Side-chain recognition in a minibinder for PTS galactitol transporter subunit IIB

A binder that covers backbone groups and hydroxyls must make up for the water it displaces, while one that covers nonpolar side chains must match their shape. The site on PTS galactitol transporter subunit IIB posed both problems: a loop rich in glycine and threonine lay beside a largely nonpolar helical patch, with charged residues nearby.

Target sequence: MNKIIVACGTGVATSTSVIEQIREYLESNGYQAEFYQCRTSEIASQIQSVNPDVIVSTAEVNLDTDIPVLRGVPFLTGLGVEEVNEEIKSYLQRG

Starting binder, 93 residues: SSEEERRAVLRLIADYIAEIREVGDYLADYVRRGSISKDDALRKYENDVEEMVRDLDEETRHLEDREIERLLEEFEREAERLIEDFRERIENQ

The two are predicted to dock like this:
Amino acid sequence: MNKIIVACGTGVATSTSVIEQIREYLESNGYQAEFYQCRTSEIASQIQSVNPDVIVSTAEVNLDTDIPVLRGVPFLTGLGVEEVNEEIKSYLQRG
Amino acid sequence: SSEEERRAVLRLIADYIAEIREVGDYLADYVRRGSISKDDALRKYENDVEEMVRDLDEETRHLEDREIERLLEEFEREAERLIEDFRERIENQ
Repeated sequence: MNKIIVACGTGVATSTSVIEQIREYLESNGYQAEFYQCRTSEIASQIQSVNPDVIVSTAEVNLDTDIPVLRGVPFLTGLGVEEVNEEIKSYLQRG
Repeated sequence: SSEEERRAVLRLIADYIAEIREVGDYLADYVRRGSISKDDALRKYENDVEEMVRDLDEETRHLEDREIERLLEEFEREAERLIEDFRERIENQ
């Protein structure tokens, strides 16, 4: 099962919106994923428990990890959304 | 305690400010690349920041504390300053 951490600097409503945009794109393209939301300050601790395939963060983070960390700001601005969704998908397995 | 609530609100404000700045950096880059006009970027930035201010207000409106109200008012003024700083930034790049 694909696992995605979505981290926002702000509250739950923002994270939920980002997750729904990603979920909608992935499902329409034949992908499924489990989503784990947290604040950007919590990402390091969440990596150990989740072991995600990709991390999407709306704020800059300095992490010592091999897991891909993608910039989630496109989901806030509406600019470059397809490009970031395609990059997310590139780290996942269909089905 | 009230002190713990005030510290939590300060952390939350710091998180919102960081996100506001990240959005600004992203939009400023799009302007620099010529992918969006200055006017459109400013309009979008204003809208995004205003939405974040509303979100924080909704997250904190159940708290009945005068110091928290003061902190939130200060945040709103800082958000306005960040919008103005963004306007100047994209005009000068």

At the start, binder helix 1 placed D15, Y16 and E19 against the target loop at G9 and T10. Farther along, binder E22 paired with target R71, while binder Y26, L27 and Y30 covered the target patch from V73 to L79. From binder helix 2, K44, M52 and E59 reached target T77, T10 and R39, respectively.

All structures and binding effects described here were computed, not measured. Each mutant carried replacements in the binder and was compared with the parent sequence, the best design up to that point.

1. V23→T ranked far worse than the parent sequence. This helix 1 valine had only grazed target V73, L76 and T77, yet the mutant could not be placed reliably on the target. Since threonine is nearly the same size, the likely cost was a hydroxyl in nonpolar surroundings.

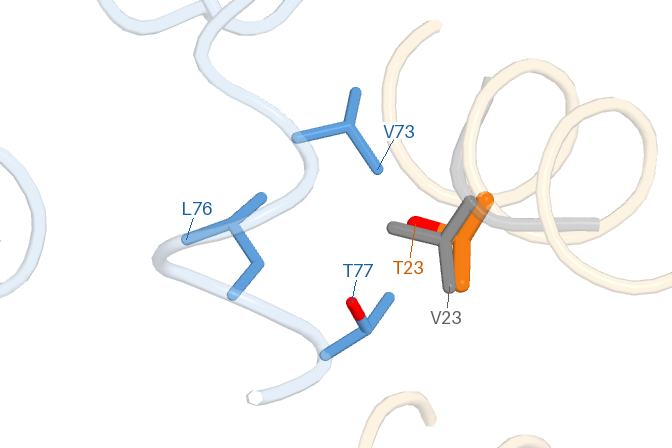
V23→T laid onto the earlier design's pose, with the old side chain gray, the new one orange and target V73, L76 and T77 blue. Each close-up shows one of several predicted models, with close polar atoms joined by dashes; the description keeps to bonds found in a majority of the models.

2. Y26→F left predicted affinity about the same. Phenylalanine kept the ring's contacts with target R71, V73, P74, T77 and L79 but lost the hydrogen bond to the L79 backbone, suggesting that the hydroxyl contributed little. Tyrosine was retained.

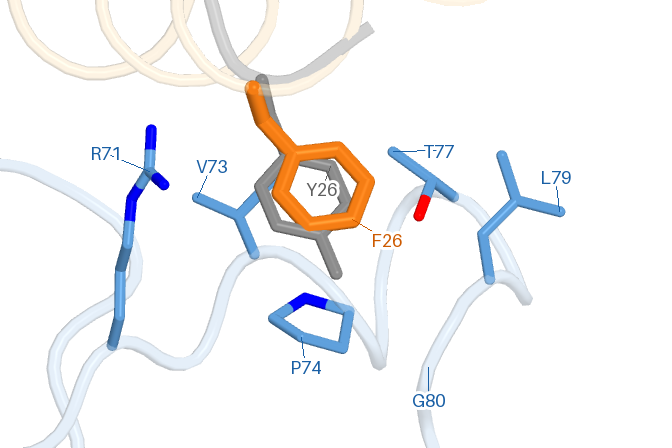
Y26→F among target R71, V73, P74, T77 and L79.

3. E19→T was predicted to boost binding and was carried forward. The helix 1 glutamate had hydrogen-bonded to target G9, T10 and T58 and rested against T10 and L76; threonine kept only the T10 packing. Binder Y16, however, gained hydrogen bonds to the backbone of target G9 and G11. A short, neutral residue may have let the loop settle while avoiding the cost of burying a carboxylate.

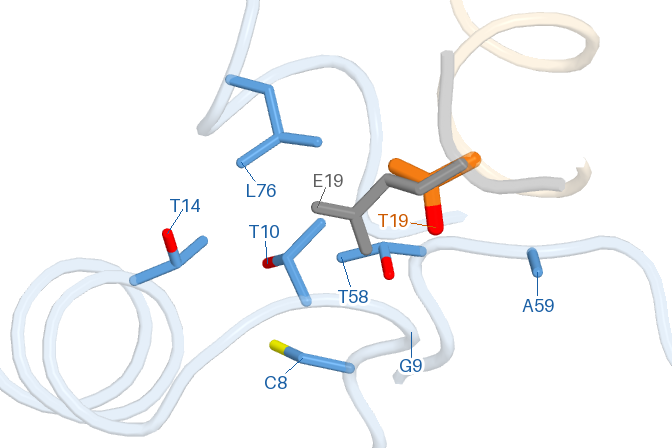
E19→T with target G9, T10, T58 and L76.

4. With E22→D, predicted affinity was lower, and glutamate stayed. Aspartate preserved the salt bridge to target R71 and bonded to the backbone of target E60, still near that residue's like charge. It lost the packing against target A59 and V73, while binder Y26 left target R71 and binder Y16 lost its bond to target G9. The shorter side chain apparently fitted less well.

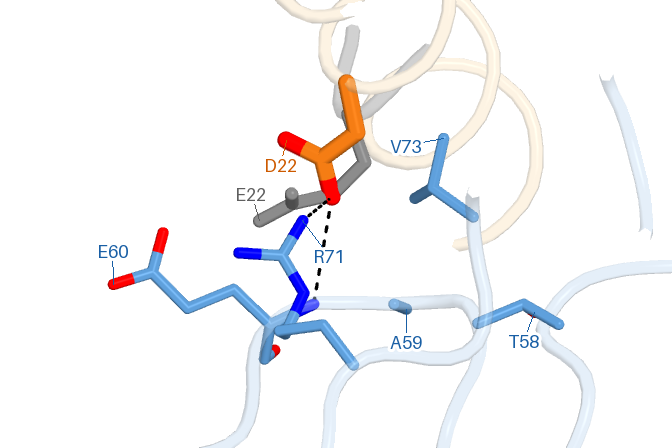
E22→D near target A59, E60, R71 and V73.

5. E22→N/L27→H ranked far worse and was dropped. In the parent sequence, these helix 1 residues had supplied the salt bridge to target R71 and packing against target T77, respectively. The mutant gave no dependable bound arrangement, and the effects of removing the charge and making the leucine site polar could not be separated.

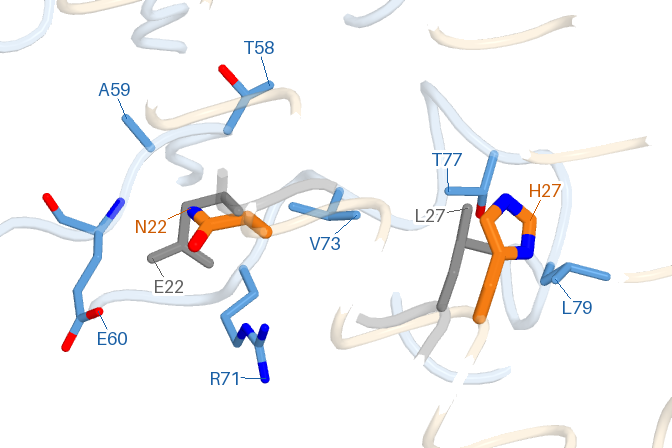
E22→N/L27→H with target A59, E60, R71, V73 and T77.

6. M52→Q made no appreciable difference to the ranking and was not kept. From helix 2, glutamine lay against target T10 as methionine had, so this contact seemed to tolerate an amide. Elsewhere, binder L12 met target R39, binder I36 met target L79, and binder K44 shifted its packing from target T77 to L79.

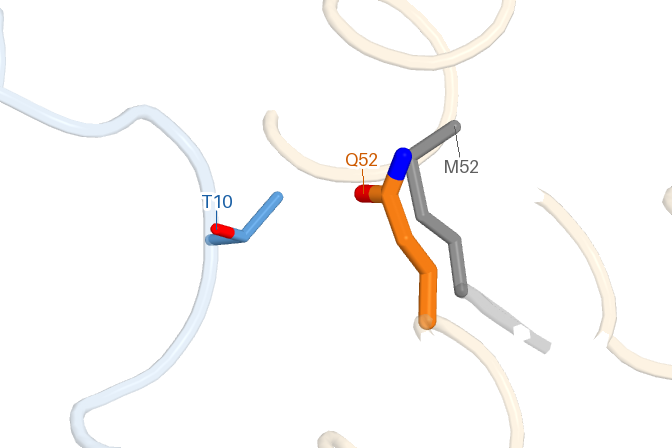
M52→Q beside target T10.

7. E22→L/M52→Q ranked about level with the parent sequence, which was retained. Leucine lay against target A59 and E60, giving up both the attraction to target R71 and the repulsion from E60, changes that may have offset each other. Glutamine only brushed target T10, and binder D55 gained a hydrogen bond to the target G11 backbone.

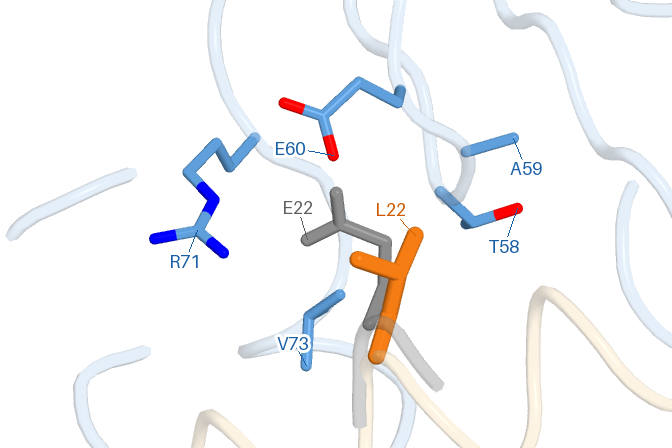
E22→L near target A59, E60, R71 and V73.

8. E59→F was predicted to diminish binding and was discarded. The helix 2 glutamate had formed a salt bridge with target R39, whereas the ring scarcely reached target V12 and R39. A polar interaction seems to have been lost without useful packing in return, even though binder D55 gained a bond to target G11.

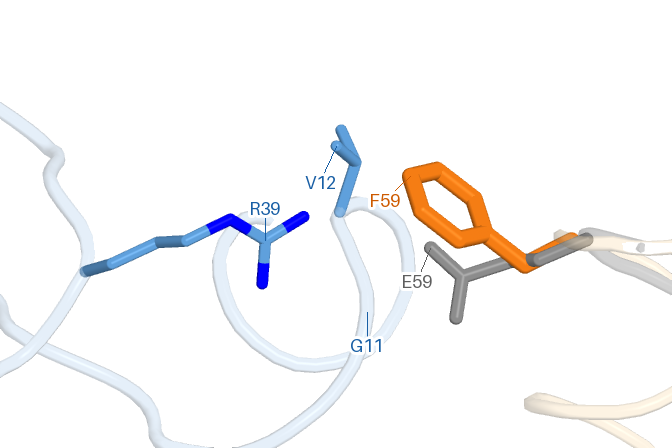
E59→F with target G11, V12 and R39.

9. The L27→W mutant ranked far worse, so leucine remained. Its contact with target T77 gave way to a complex that could not be modelled with confidence. The bulky indole probably did not fit the space that leucine had occupied.

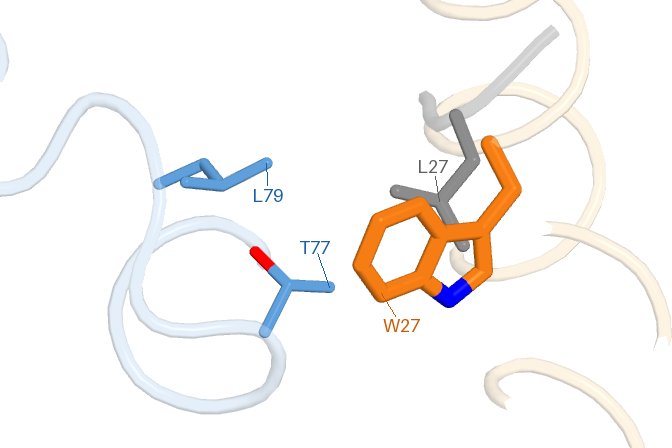
L27→W beside target T77 and L79.

10. Predicted affinity was essentially unchanged by D55→N, which was not adopted. The helix 2 aspartate had hardly touched target T14. Asparagine hydrogen-bonded to it, and binder Y16 bonded to the target T10 backbone, but these bonds may merely have replaced those made with water.

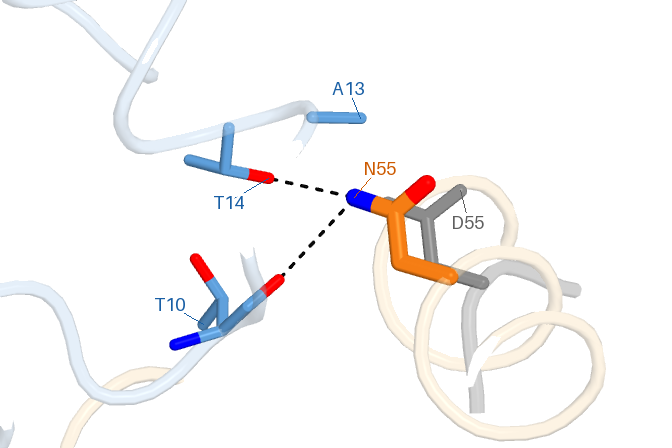
D55→N with target T10, A13 and T14.

11. Y26→I gave much lower predicted affinity and was set aside. Isoleucine still touched target V73, T77 and L79 but missed R71 and P74, and the hydrogen bond from binder K44 moved from the backbone of target T77 to that of L76. A short, branched side chain apparently could not span the surface covered by either aromatic ring.

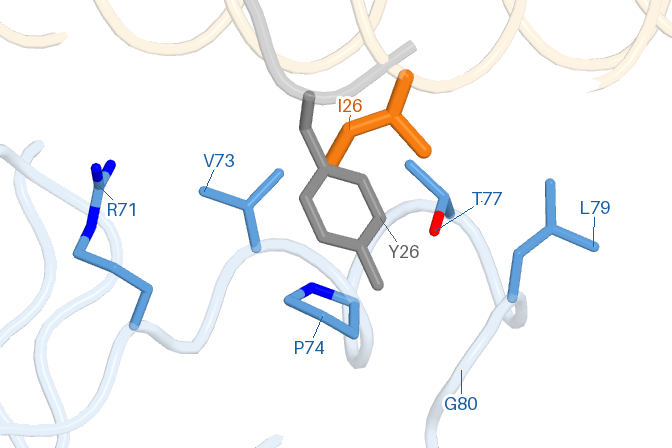
Y26→I among target R71, V73, P74, T77 and L79.

12. Y26→L ranked far below the parent sequence, which stayed in place. Where tyrosine had stretched from target R71 to L79, leucine yielded no trustworthy placement of the binder. Together with the phenylalanine and isoleucine mutants, this suggested a need for a broad, flat ring beyond simple hydrophobicity.

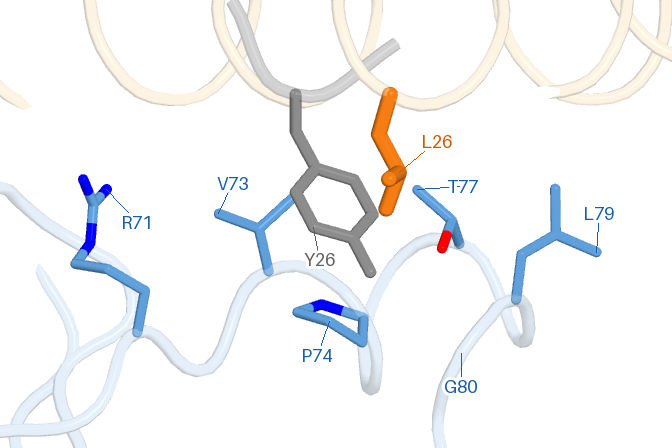
Y26→L with target R71, V73, P74, T77 and L79.

13. Y26→D/E59→P ranked far worse and was not carried forward. The replacements removed the ring from the nonpolar patch and the acidic partner of target R39, and no reliable complex emerged. Proline could also have disturbed helix 2, but neither replacement was tested alone.

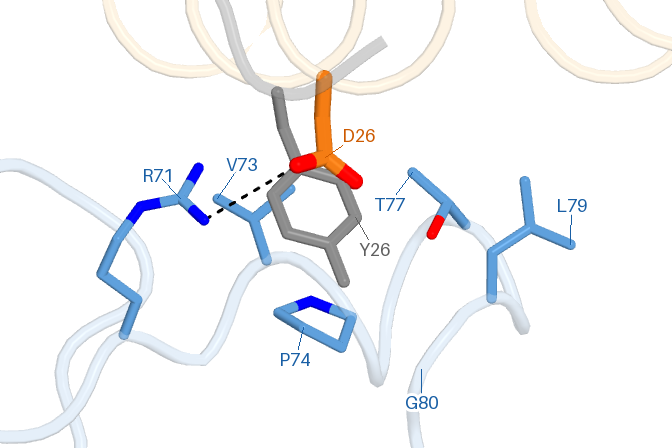
Y26→D with target R71, V73, P74, T77 and L79.

14. A18→V/E22→L was predicted to diminish binding sharply and was rejected. The helix 1 alanine had grazed target A59; valine found no consistent contact, while leucine rested on A59 without the salt bridge to target R71. Binder Y26 also lost contact with R71. The tolerance of leucine in mutant 7 cast suspicion on valine or the combination, without isolating either.

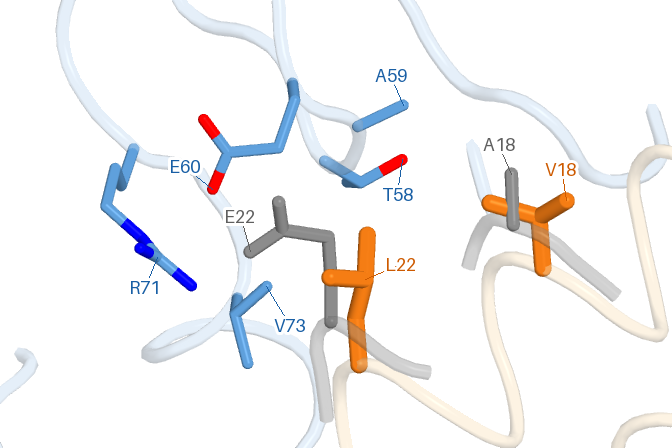
A18→V/E22→L near target A59, E60, R71 and V73.

15. For L12→R/D55→E, predicted affinity was higher, and both replacements entered the parent sequence. Arginine in helix 1 only skimmed target G9. Glutamate, longer than the original aspartate, hydrogen-bonded to the backbone of target G11 and T14 and to the T14 side chain. Binder E59 exchanged its salt bridge with target R39 for a bond to the target V12 backbone. Backbone amides at the start of a helix suit a carboxylate, which made glutamate the plausible contributor, although its effect was not isolated.

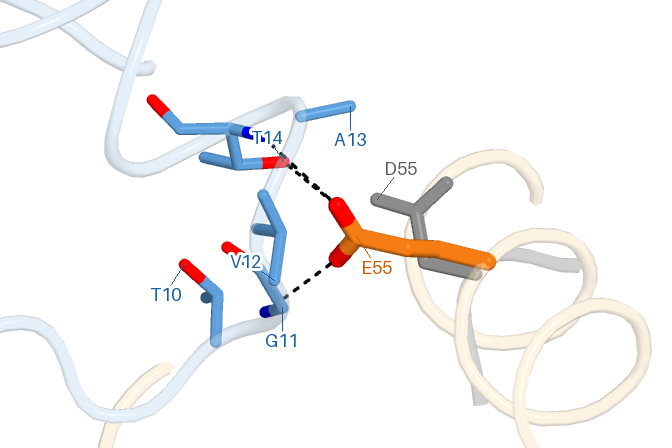
D55→E with target T10, G11, V12, A13 and T14.

16. D48→F ranked better and was kept. The helix 2 aspartate had made only glancing contact with target L76 and T77, whereas phenylalanine packed against L76. Exchanging a charge for a ring beside this leucine presumably improved nonpolar burial, although binder K44 no longer rested on target T77.

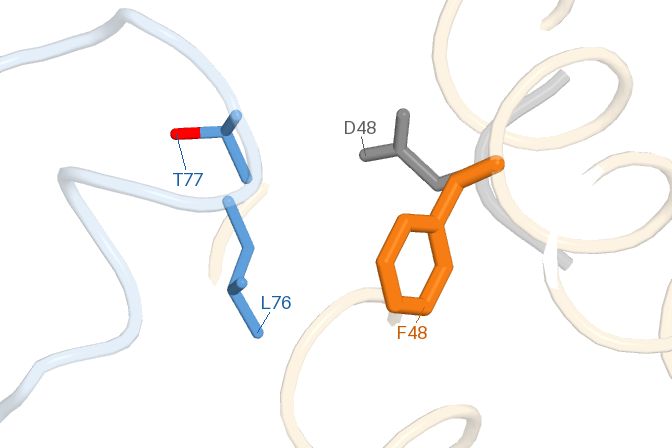
D48→F beside target L76 and T77.

17. M52→Q, made in the updated parent sequence, again left predicted binding about the same. Glutamine preserved the contact with target T10, and binder E55 added a bond to the target A13 backbone without evident benefit. Methionine stayed.

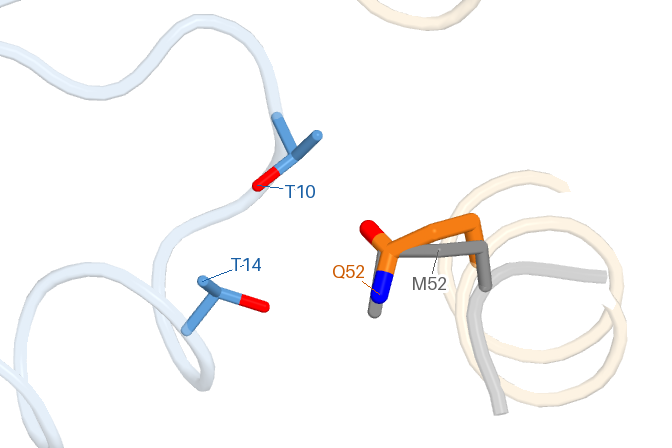
M52→Q with target T10 and T14.

18. D15→S was predicted to boost binding and was adopted. Aspartate in helix 1 had lain against target G9, which serine scarcely reached. The contacts did not explain the gain, though removing a charge beside the loop may have lowered the cost of shedding water.

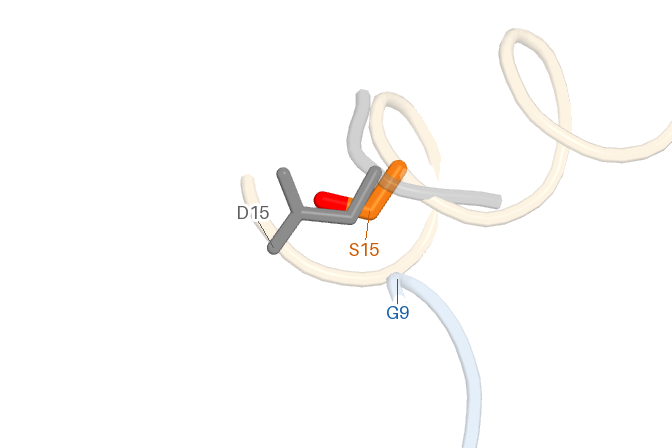
D15→S beside target G9.

19. With V23→S, predicted affinity was far lower, and valine was retained. Valine had by now come to pack against target L76; serine only brushed target V73, L76 and T77, and binder K44 lost its bond to the T77 backbone. As with threonine, a hydroxyl seemed ill suited to this position.

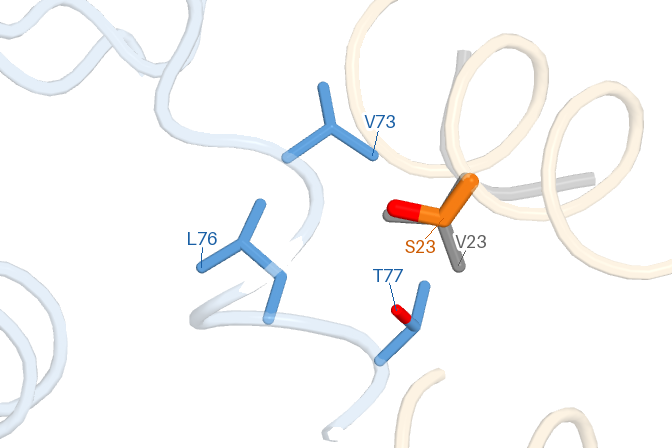
V23→S among target V73, L76 and T77.

The best design was mutant 18, which carried L12→R/D15→S/E19→T/D48→F/D55→E. It ranked far better than the starting binder, and its interface was predicted with confidence.

Final sequence: SSEEERRAVLRRIASYIATIREVGDYLADYVRRGSISKDDALRKYENFVEEMVRELDEETRHLEDREIERLLEEFEREAERLIEDFRERIENQ

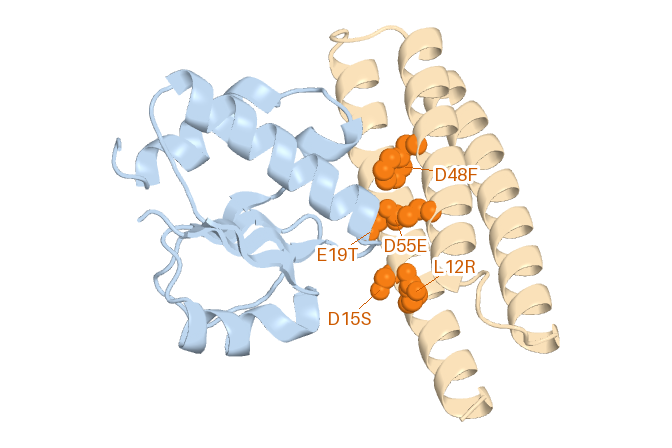
The final complex, with the target pale blue, the binder pale orange and the side chains that differ from the start as orange spheres.

Over the target's nonpolar patch, the predictions favored an aromatic ring at binder position 26, valine at 23 and phenylalanine at 48 against target L76, and leucine at 27 against target T77. Binder Y30, I36 and K44 also met target L79, but were never varied. At the target loop, where binder Y16 rested, they favored small, neutral side chains at binder positions 15 and 19. They also favored glutamate at 55, tested together with arginine at 12, and at 59, both able to reach the target backbone. Binder position 52 accepted methionine or glutamine, and nothing tried at 22 surpassed glutamate. The binder replacements to avoid, by these predictions, were a hydroxyl at 23, an aliphatic side chain at 26, tryptophan at 27, aspartate at 22, phenylalanine at 59, and valine at 18 combined with leucine at 22.